Side-chain recognition on an amidase family protein

The target is an N-acetylmuramoyl-L-alanine amidase family protein from Eubacterium pyruvativorans, or possibly one domain of it. The binding site combines short helices with the loops between them, offering hydrophobic side chains, polar groups and exposed backbone to a 64-residue, four-helix minibinder.

Target sequence: MAHKVAINCGHGTMTNGVWDSGCTYKGDTEAEMMLPITKACVVYLRKHGIKVLSDADHGNNRNMVADVTWANSARAELYVSVHCDYDKAPSGTLPLYTSANGRRLAAAMNRRVLRIRGTKTRGVCKRTDLYELNATLCPACIFEVGSIKADNALMKKKAKKIGVQMAKGIIDYLKK

Starting binder: MTRKELEDELKRLMREPKKKHFGSENDPESLKEFFKSEELQGYLRFATIEELEEVVEHFKKLLE

All structures and binding effects here are predictions, as none of these binders has been made or tested. Each step mutates the reference, meaning the best design so far.

At the outset, the binder's Phe34 rests against target residues Asp129, Leu130, Tyr131 and Asn134, with its Glu39 alongside. The binder's fourth helix meets the target's Thr69, Asn72, Ala135 and Leu137, and the loop after its first helix reaches the target's Ser99 and Ala100.

The first step, Phe22Met in the binder's first helix, leaves predicted binding about the same. The phenylalanine lies against the target's Arg75, and the flexible methionine keeps that contact while also reaching Leu137. The extra contact brings no clear advantage, and the reference stands.

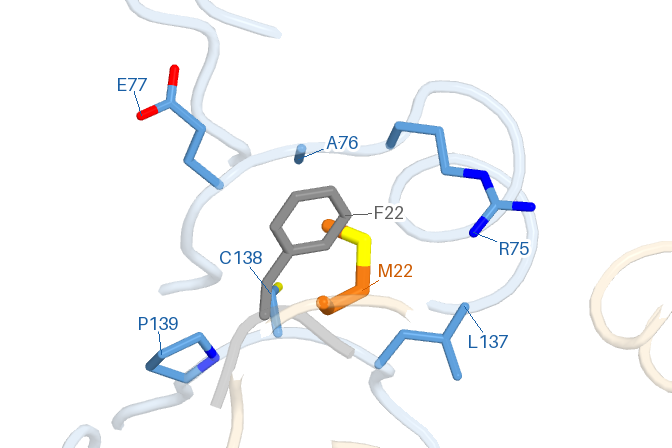
Phe22Met beside the target's Arg75 and Leu137, with the old side chain gray, the new one orange and target residues blue. These views use one predicted model apiece and draw its polar contacts as dashes; the text follows the consensus of the predictions, so the two can differ.

Asn26Val + Glu33His + Leu62Met is predicted to strengthen binding. In the loop, Val26 gives up a hydrogen bond to the backbone of the target's Asn134. In the second helix, however, His33 hydrogen-bonds to the target's Thr128, which the glutamate only grazed, and leans on Asp129. Met62, in the fourth helix, adds the target's Ser73 to the leucine's contacts with Asn72 and Leu137, and the binder's Asp27 gains a salt bridge to the target's Lys126. Removing a negative charge near Asp129 may help, but the credit cannot be divided. All three mutations enter the reference.

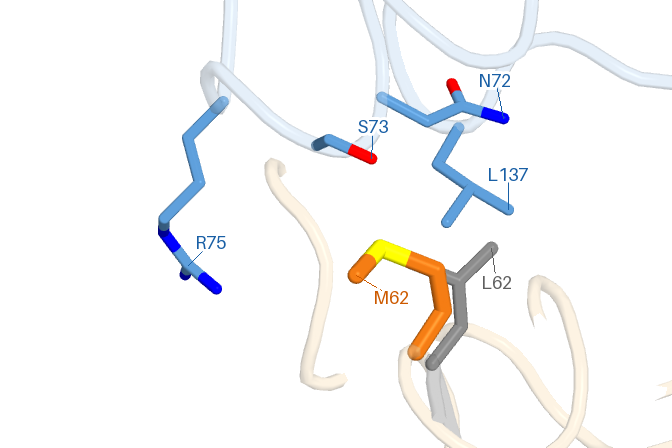
Leu62Met with the target's Asn72, Ser73, Arg75 and Leu137.

Glu25Tyr + His33Gln + Glu39Leu is predicted to diminish binding sharply, and no reliable bound arrangement emerges. In the reference, His33 bonds to the target's Thr128, while Glu39, in the third helix, lies along the target's Met64, Leu130 and Tyr131 and bonds to the Tyr131 backbone. A leucine side chain cannot hydrogen-bond, which is one possible cause among three changes. The variant is set aside.

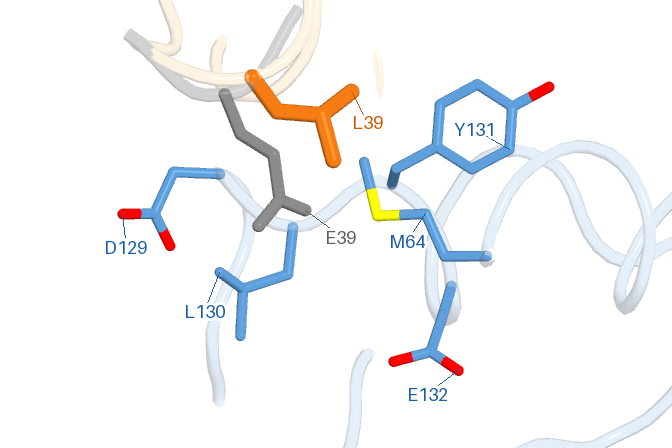
Glu39Leu near the target's Met64, Leu130 and Tyr131, with the variant laid onto the earlier pose.

With Ser24Gly + Phe34Leu + Glu39Asp + Tyr43Asp, binding is predicted to weaken greatly, and the binder's placement becomes uncertain. The mutations shrink both side chains that cover the target's Leu130 and Tyr131, and replace the ring resting on its Val65 with a charge. Lost hydrophobic coverage is a reasonable explanation, though glycine may also loosen the binder's loop. None is retained.

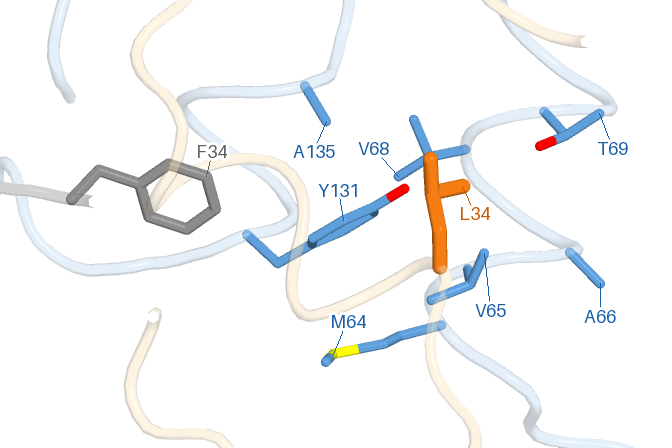
Phe34Leu near the target's Met64, Val65 and Tyr131, with the variant laid onto the earlier pose.

Phe34Pro alone is predicted to weaken binding severely. Besides covering four target residues, Phe34 makes a backbone-to-backbone hydrogen bond with the target's Thr128. Proline holds none of these contacts, the binder shifts, and its Ser37 and Glu39 lose their packing on the target's Asp129 and Tyr131, respectively. Since proline both removes the ring and tends to disrupt a helix, either effect could be responsible. Phe34 stays.

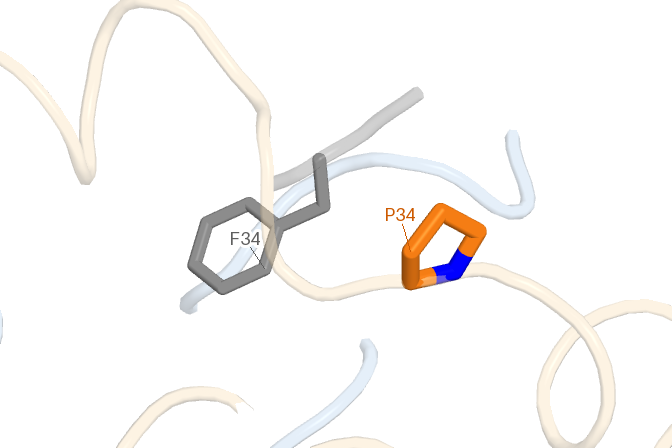
Phe34Pro with the old binder laid onto the new pose, where no target residue is close enough to draw.

The next step, Lys18Arg in the first helix, is predicted to boost binding. Here the lysine simply lies against the target's Leu137. Arginine preserves that contact and adds hydrogen bonds to the backbone of the target's Asn134 and Thr136, probably because its positively charged tip suits exposed carbonyl oxygens. The binder's Leu63 also settles on Leu137, while its Phe22 leaves the target's Arg75. Arg18 is carried forward.

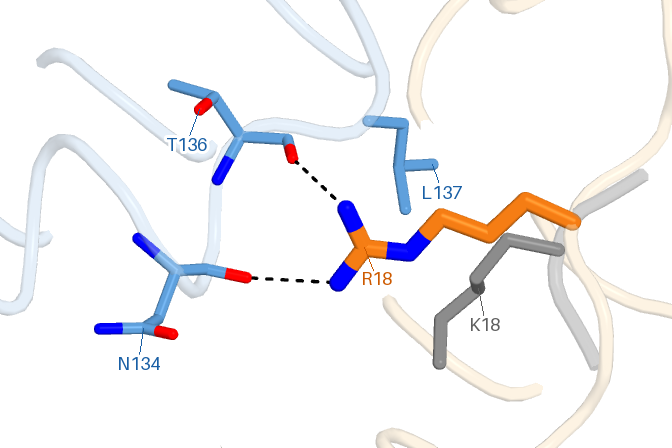
Lys18Arg with the target's Asn134, Thr136 and Leu137.

A large drop in binding is predicted for Glu39Thr + Leu63Ala. The short threonine bonds to the backbone of the target's Asp129 instead of Tyr131 and no longer covers Met64, Leu130 or Tyr131. Ala63 loses the target's Leu137, as does the binder's Arg18. Packing thus thins in two places, and one substitute hydrogen bond apparently cannot compensate. The reference is unchanged.

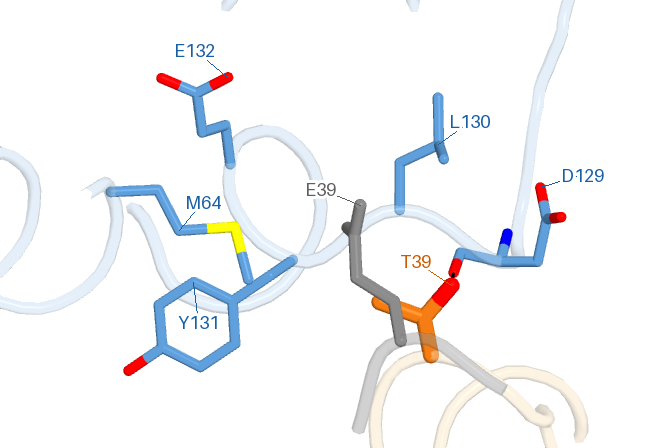
Glu39Thr with the target's Met64 and Asp129 through Glu132.

Ser24Thr + Met62Arg + Leu63Asp is predicted to diminish binding greatly and yields no dependable model of the complex. In the reference, Ser24 bonds to the backbone of the target's Leu137, and Met62 and Leu63 both touch its side chain. The mutations put two charges beside that leucine, with Arg62 also close to the target's positive Arg75. This plausibly spoils a hydrophobic contact, and the set is dropped.

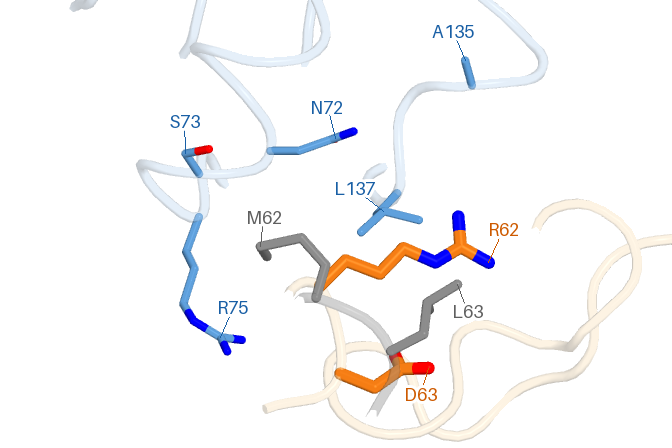
Met62Arg + Leu63Asp near the target's Asn72, Arg75 and Leu137, with the variant laid onto the earlier pose.

Phe22Ala + Ser24Met + Val55Met + His58Tyr is predicted to weaken binding markedly, leaving the docking unresolved. The changes remove a ring from the target's Leu137, enlarge a small loop residue beside its Cys138, and replace the histidine that hydrogen-bonds to its Asn72 and Ser73. Val55 makes only glancing contact with the target beforehand. No single cause can be picked out, and the reference holds.

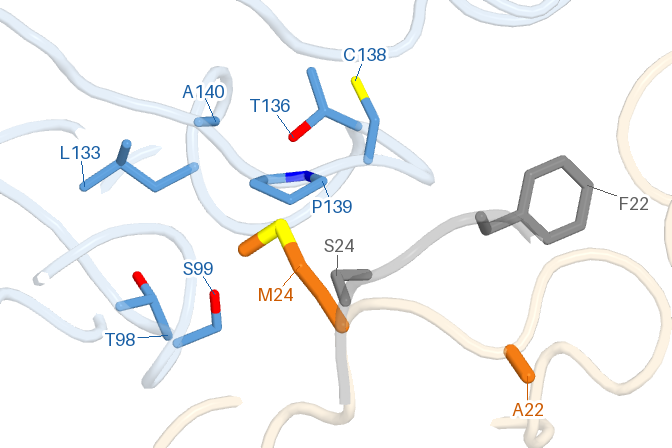
Ser24Met + Phe22Ala near the target's Thr98, Ser99, Cys138 and Pro139.

Phe22Met + Glu39Gln is predicted to strengthen binding. Met22 touches the target's Leu137 just as phenylalanine does. Gln39 keeps the glutamate's reach to the target's Met64 and Leu130 and its bond to the Tyr131 backbone, though it no longer packs against Tyr131. The binder's Glu25 also engages the target's Ser99 and Ala100. Because Phe22Met was neutral in an earlier setting, glutamine is the likelier contributor, perhaps by removing a charge near the target's Asp129 and Glu132. Both mutations are adopted.

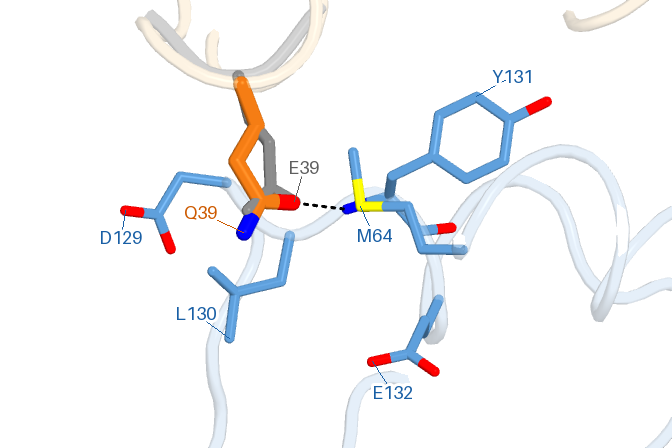
Glu39Gln with the target's Met64 and Asp129 through Glu132.

Glu25Asp, in the binder's loop, is predicted to diminish binding. Aspartate retains the hydrogen bond to the backbone of the target's Ala100 but, being one carbon shorter, loses the packing on Ser99. The neighboring binder residue Ser24 also loses its bond to the target's Leu137 backbone. In this arrangement the loop seems to need the longer side chain, and Glu25 remains.

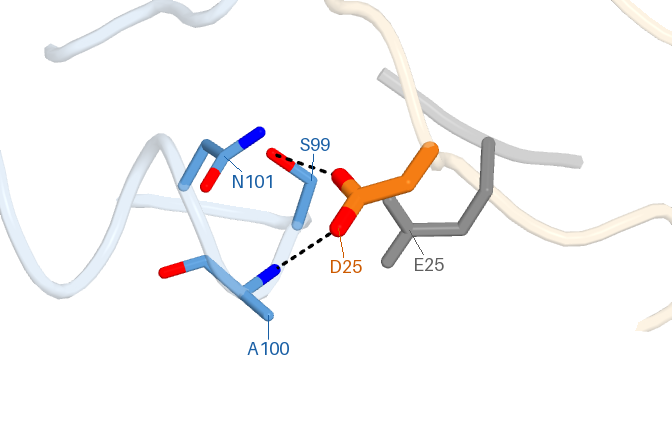
Glu25Asp with the target's Ser99, Ala100 and Asn101.

Pro17Ala + Arg18Lys + Ser30Asp + Lys32Glu is predicted to boost binding. Ala17 reaches the target's Leu137, which proline did not, and may let the first helix form more regularly. The restored Lys18 now makes the same backbone bonds as arginine, so these do not require arginine. Asp30 keeps the serine's contact with the target's Thr128, adds Thr98 and forms a salt bridge with Lys126. Position 32 has no lasting target contact before or after.

Nearby, the binder's His21 joins the packing on the target's Leu137 and its Met22 extends to Cys138 and Pro139, although Gly23 and Ser24 each lose a hydrogen bond to the target. The gain belongs to the four mutations together, and they define the new reference.

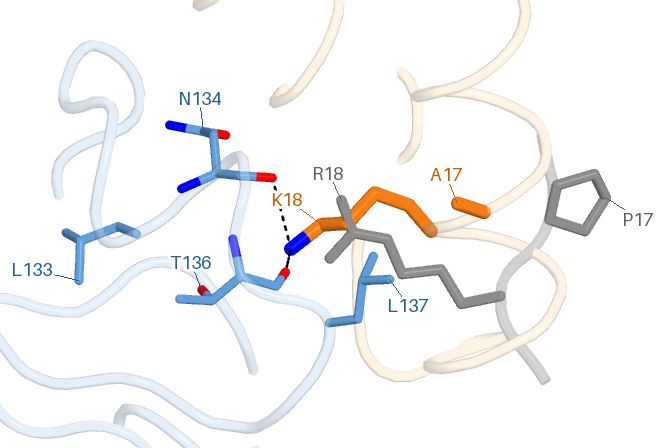
Arg18Lys + Pro17Ala with the target's Leu133, Asn134, Thr136 and Leu137.

Glu25Asp, applied to this reference, has no appreciable effect on predicted binding. Glu25 now hydrogen-bonds to the target's Ser99 and Asn101, and its backbone pairs with that of Ala100. Aspartate keeps all of this and adds another bond to Ala100. The same mutation that was costly before is tolerated, presumably because the loop now sits where either acid can reach. The reference keeps Glu25.

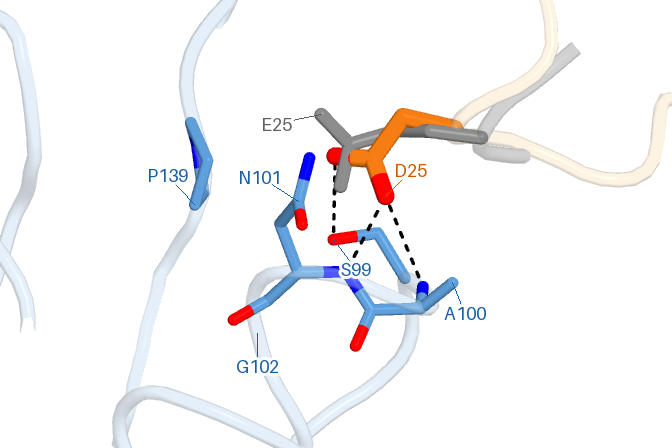
Glu25Asp with the target's Ser99 through Gly102 and Pro139.

Met14Val + Glu51Arg + Phe59Ala is predicted to weaken binding. Met14 and Phe59 converge on the target's Ala135 from the first and fourth helices, with Phe59 also touching Leu137, and neither smaller replacement reaches the target. Arg51 loses only a marginal contact with the target's Thr15, while the binder's His58 lets go of Asn72. A small target residue such as Ala135 probably needs large partners to fill the space around it. These mutations are discarded.

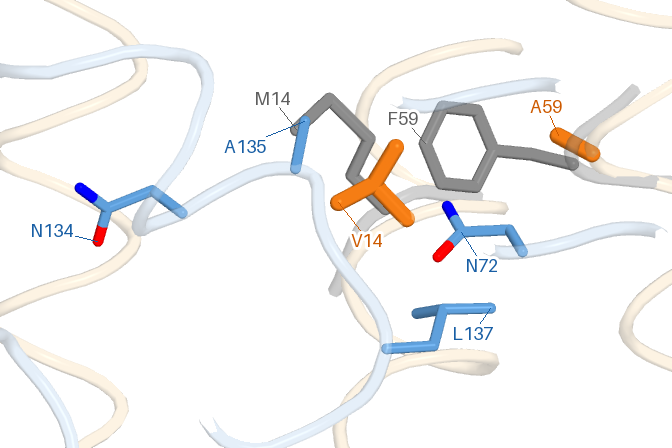
Phe59Ala + Met14Val with the target's Asn72, Asn134, Ala135 and Leu137.

His21Met + Met62Tyr is predicted to diminish binding. Met21 adds the target's Cys138 to the histidine's contact with Leu137, but Tyr62 keeps only Leu137, giving up Asn72 and Arg75. In the first helix, Met14 and Ala17 slip off the target's Ala135 and Leu137, and Lys18 loses its bond to Asn134. The rigid ring may fit less well than methionine, though either mutation could disturb this closely packed region. Neither is kept.

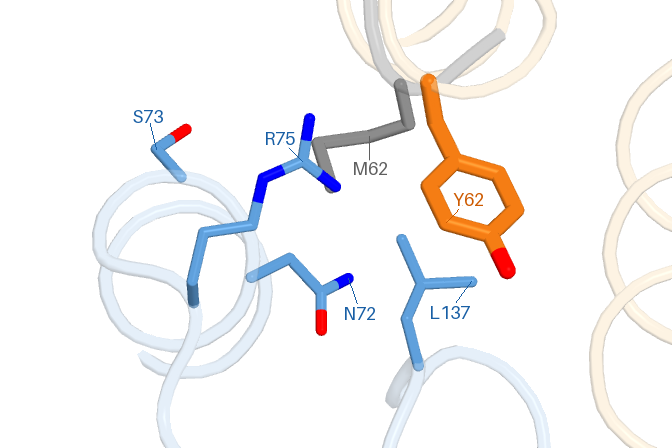
Met62Tyr with the target's Asn72, Ser73, Arg75 and Leu137.

For Met22Lys + His33Gln + Val55Pro + His58Tyr, binding is predicted to weaken substantially. Lys22 abandons the target's Leu137, Cys138 and Pro139, and Gln33 loses Thr128. Tyr58 touches more of the target than histidine does and bonds to the Asn72 backbone, while Pro55 meets Val65 but probably strains the fourth helix. The added contacts evidently do not offset the losses, and the reference stands.

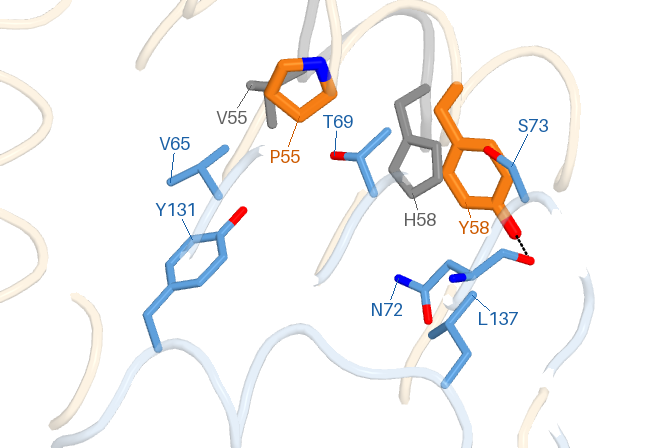
His58Tyr + Val55Pro near the target's Val65, Thr69, Asn72 and Ser73.

The best design overall is therefore the reference from the twelfth step. Relative to the start it carries Pro17Ala + Phe22Met + Asn26Val + Ser30Asp + Lys32Glu + Glu33His + Glu39Gln + Leu62Met. These are predicted to strengthen binding greatly, and the interface is modelled with confidence.

Final binder: MTRKELEDELKRLMREAKKKHMGSEVDPEDLEHFFKSEQLQGYLRFATIEELEEVVEHFKKMLE

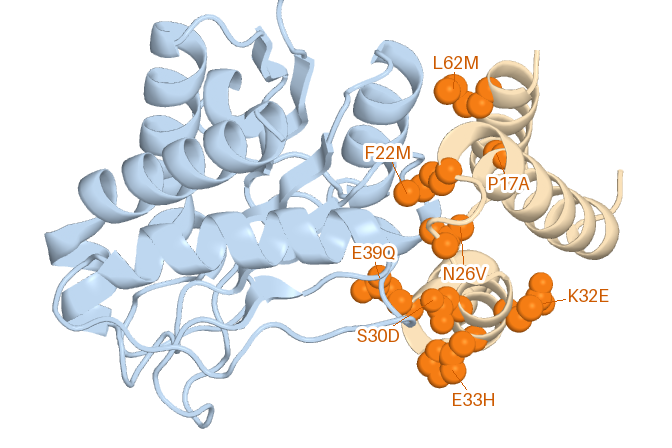
The final complex, with the target pale blue, the binder pale orange and side chains that differ from the start as orange spheres.

The predictions favor a binder that surrounds the target's Ala135 and Leu137 with largely nonpolar packing, supplied here by Met14, Ala17, His21, Met22, Phe59 and Met62. They also favor Phe34 over the target's Asp129 to Tyr131, with a long, polar, preferably neutral side chain such as glutamine at binder position 39.

Around this packing, the favored polar contacts are lysine or arginine at binder position 18 for the target's Asn134 and Thr136 backbone, an acid at 25 for its Ser99 to Asn101, aspartate at 30 for its Lys126, and histidines at 33 and 58 for its Thr128 and Asn72. Glutamate is the safer choice at 25. The predictions disfavor proline at 34 and, on the less direct evidence of combined mutations, smaller side chains at 14, 39 and 59, charges at 22, 62 and 63 beside the target's Leu137, and tyrosine at 58 or 62.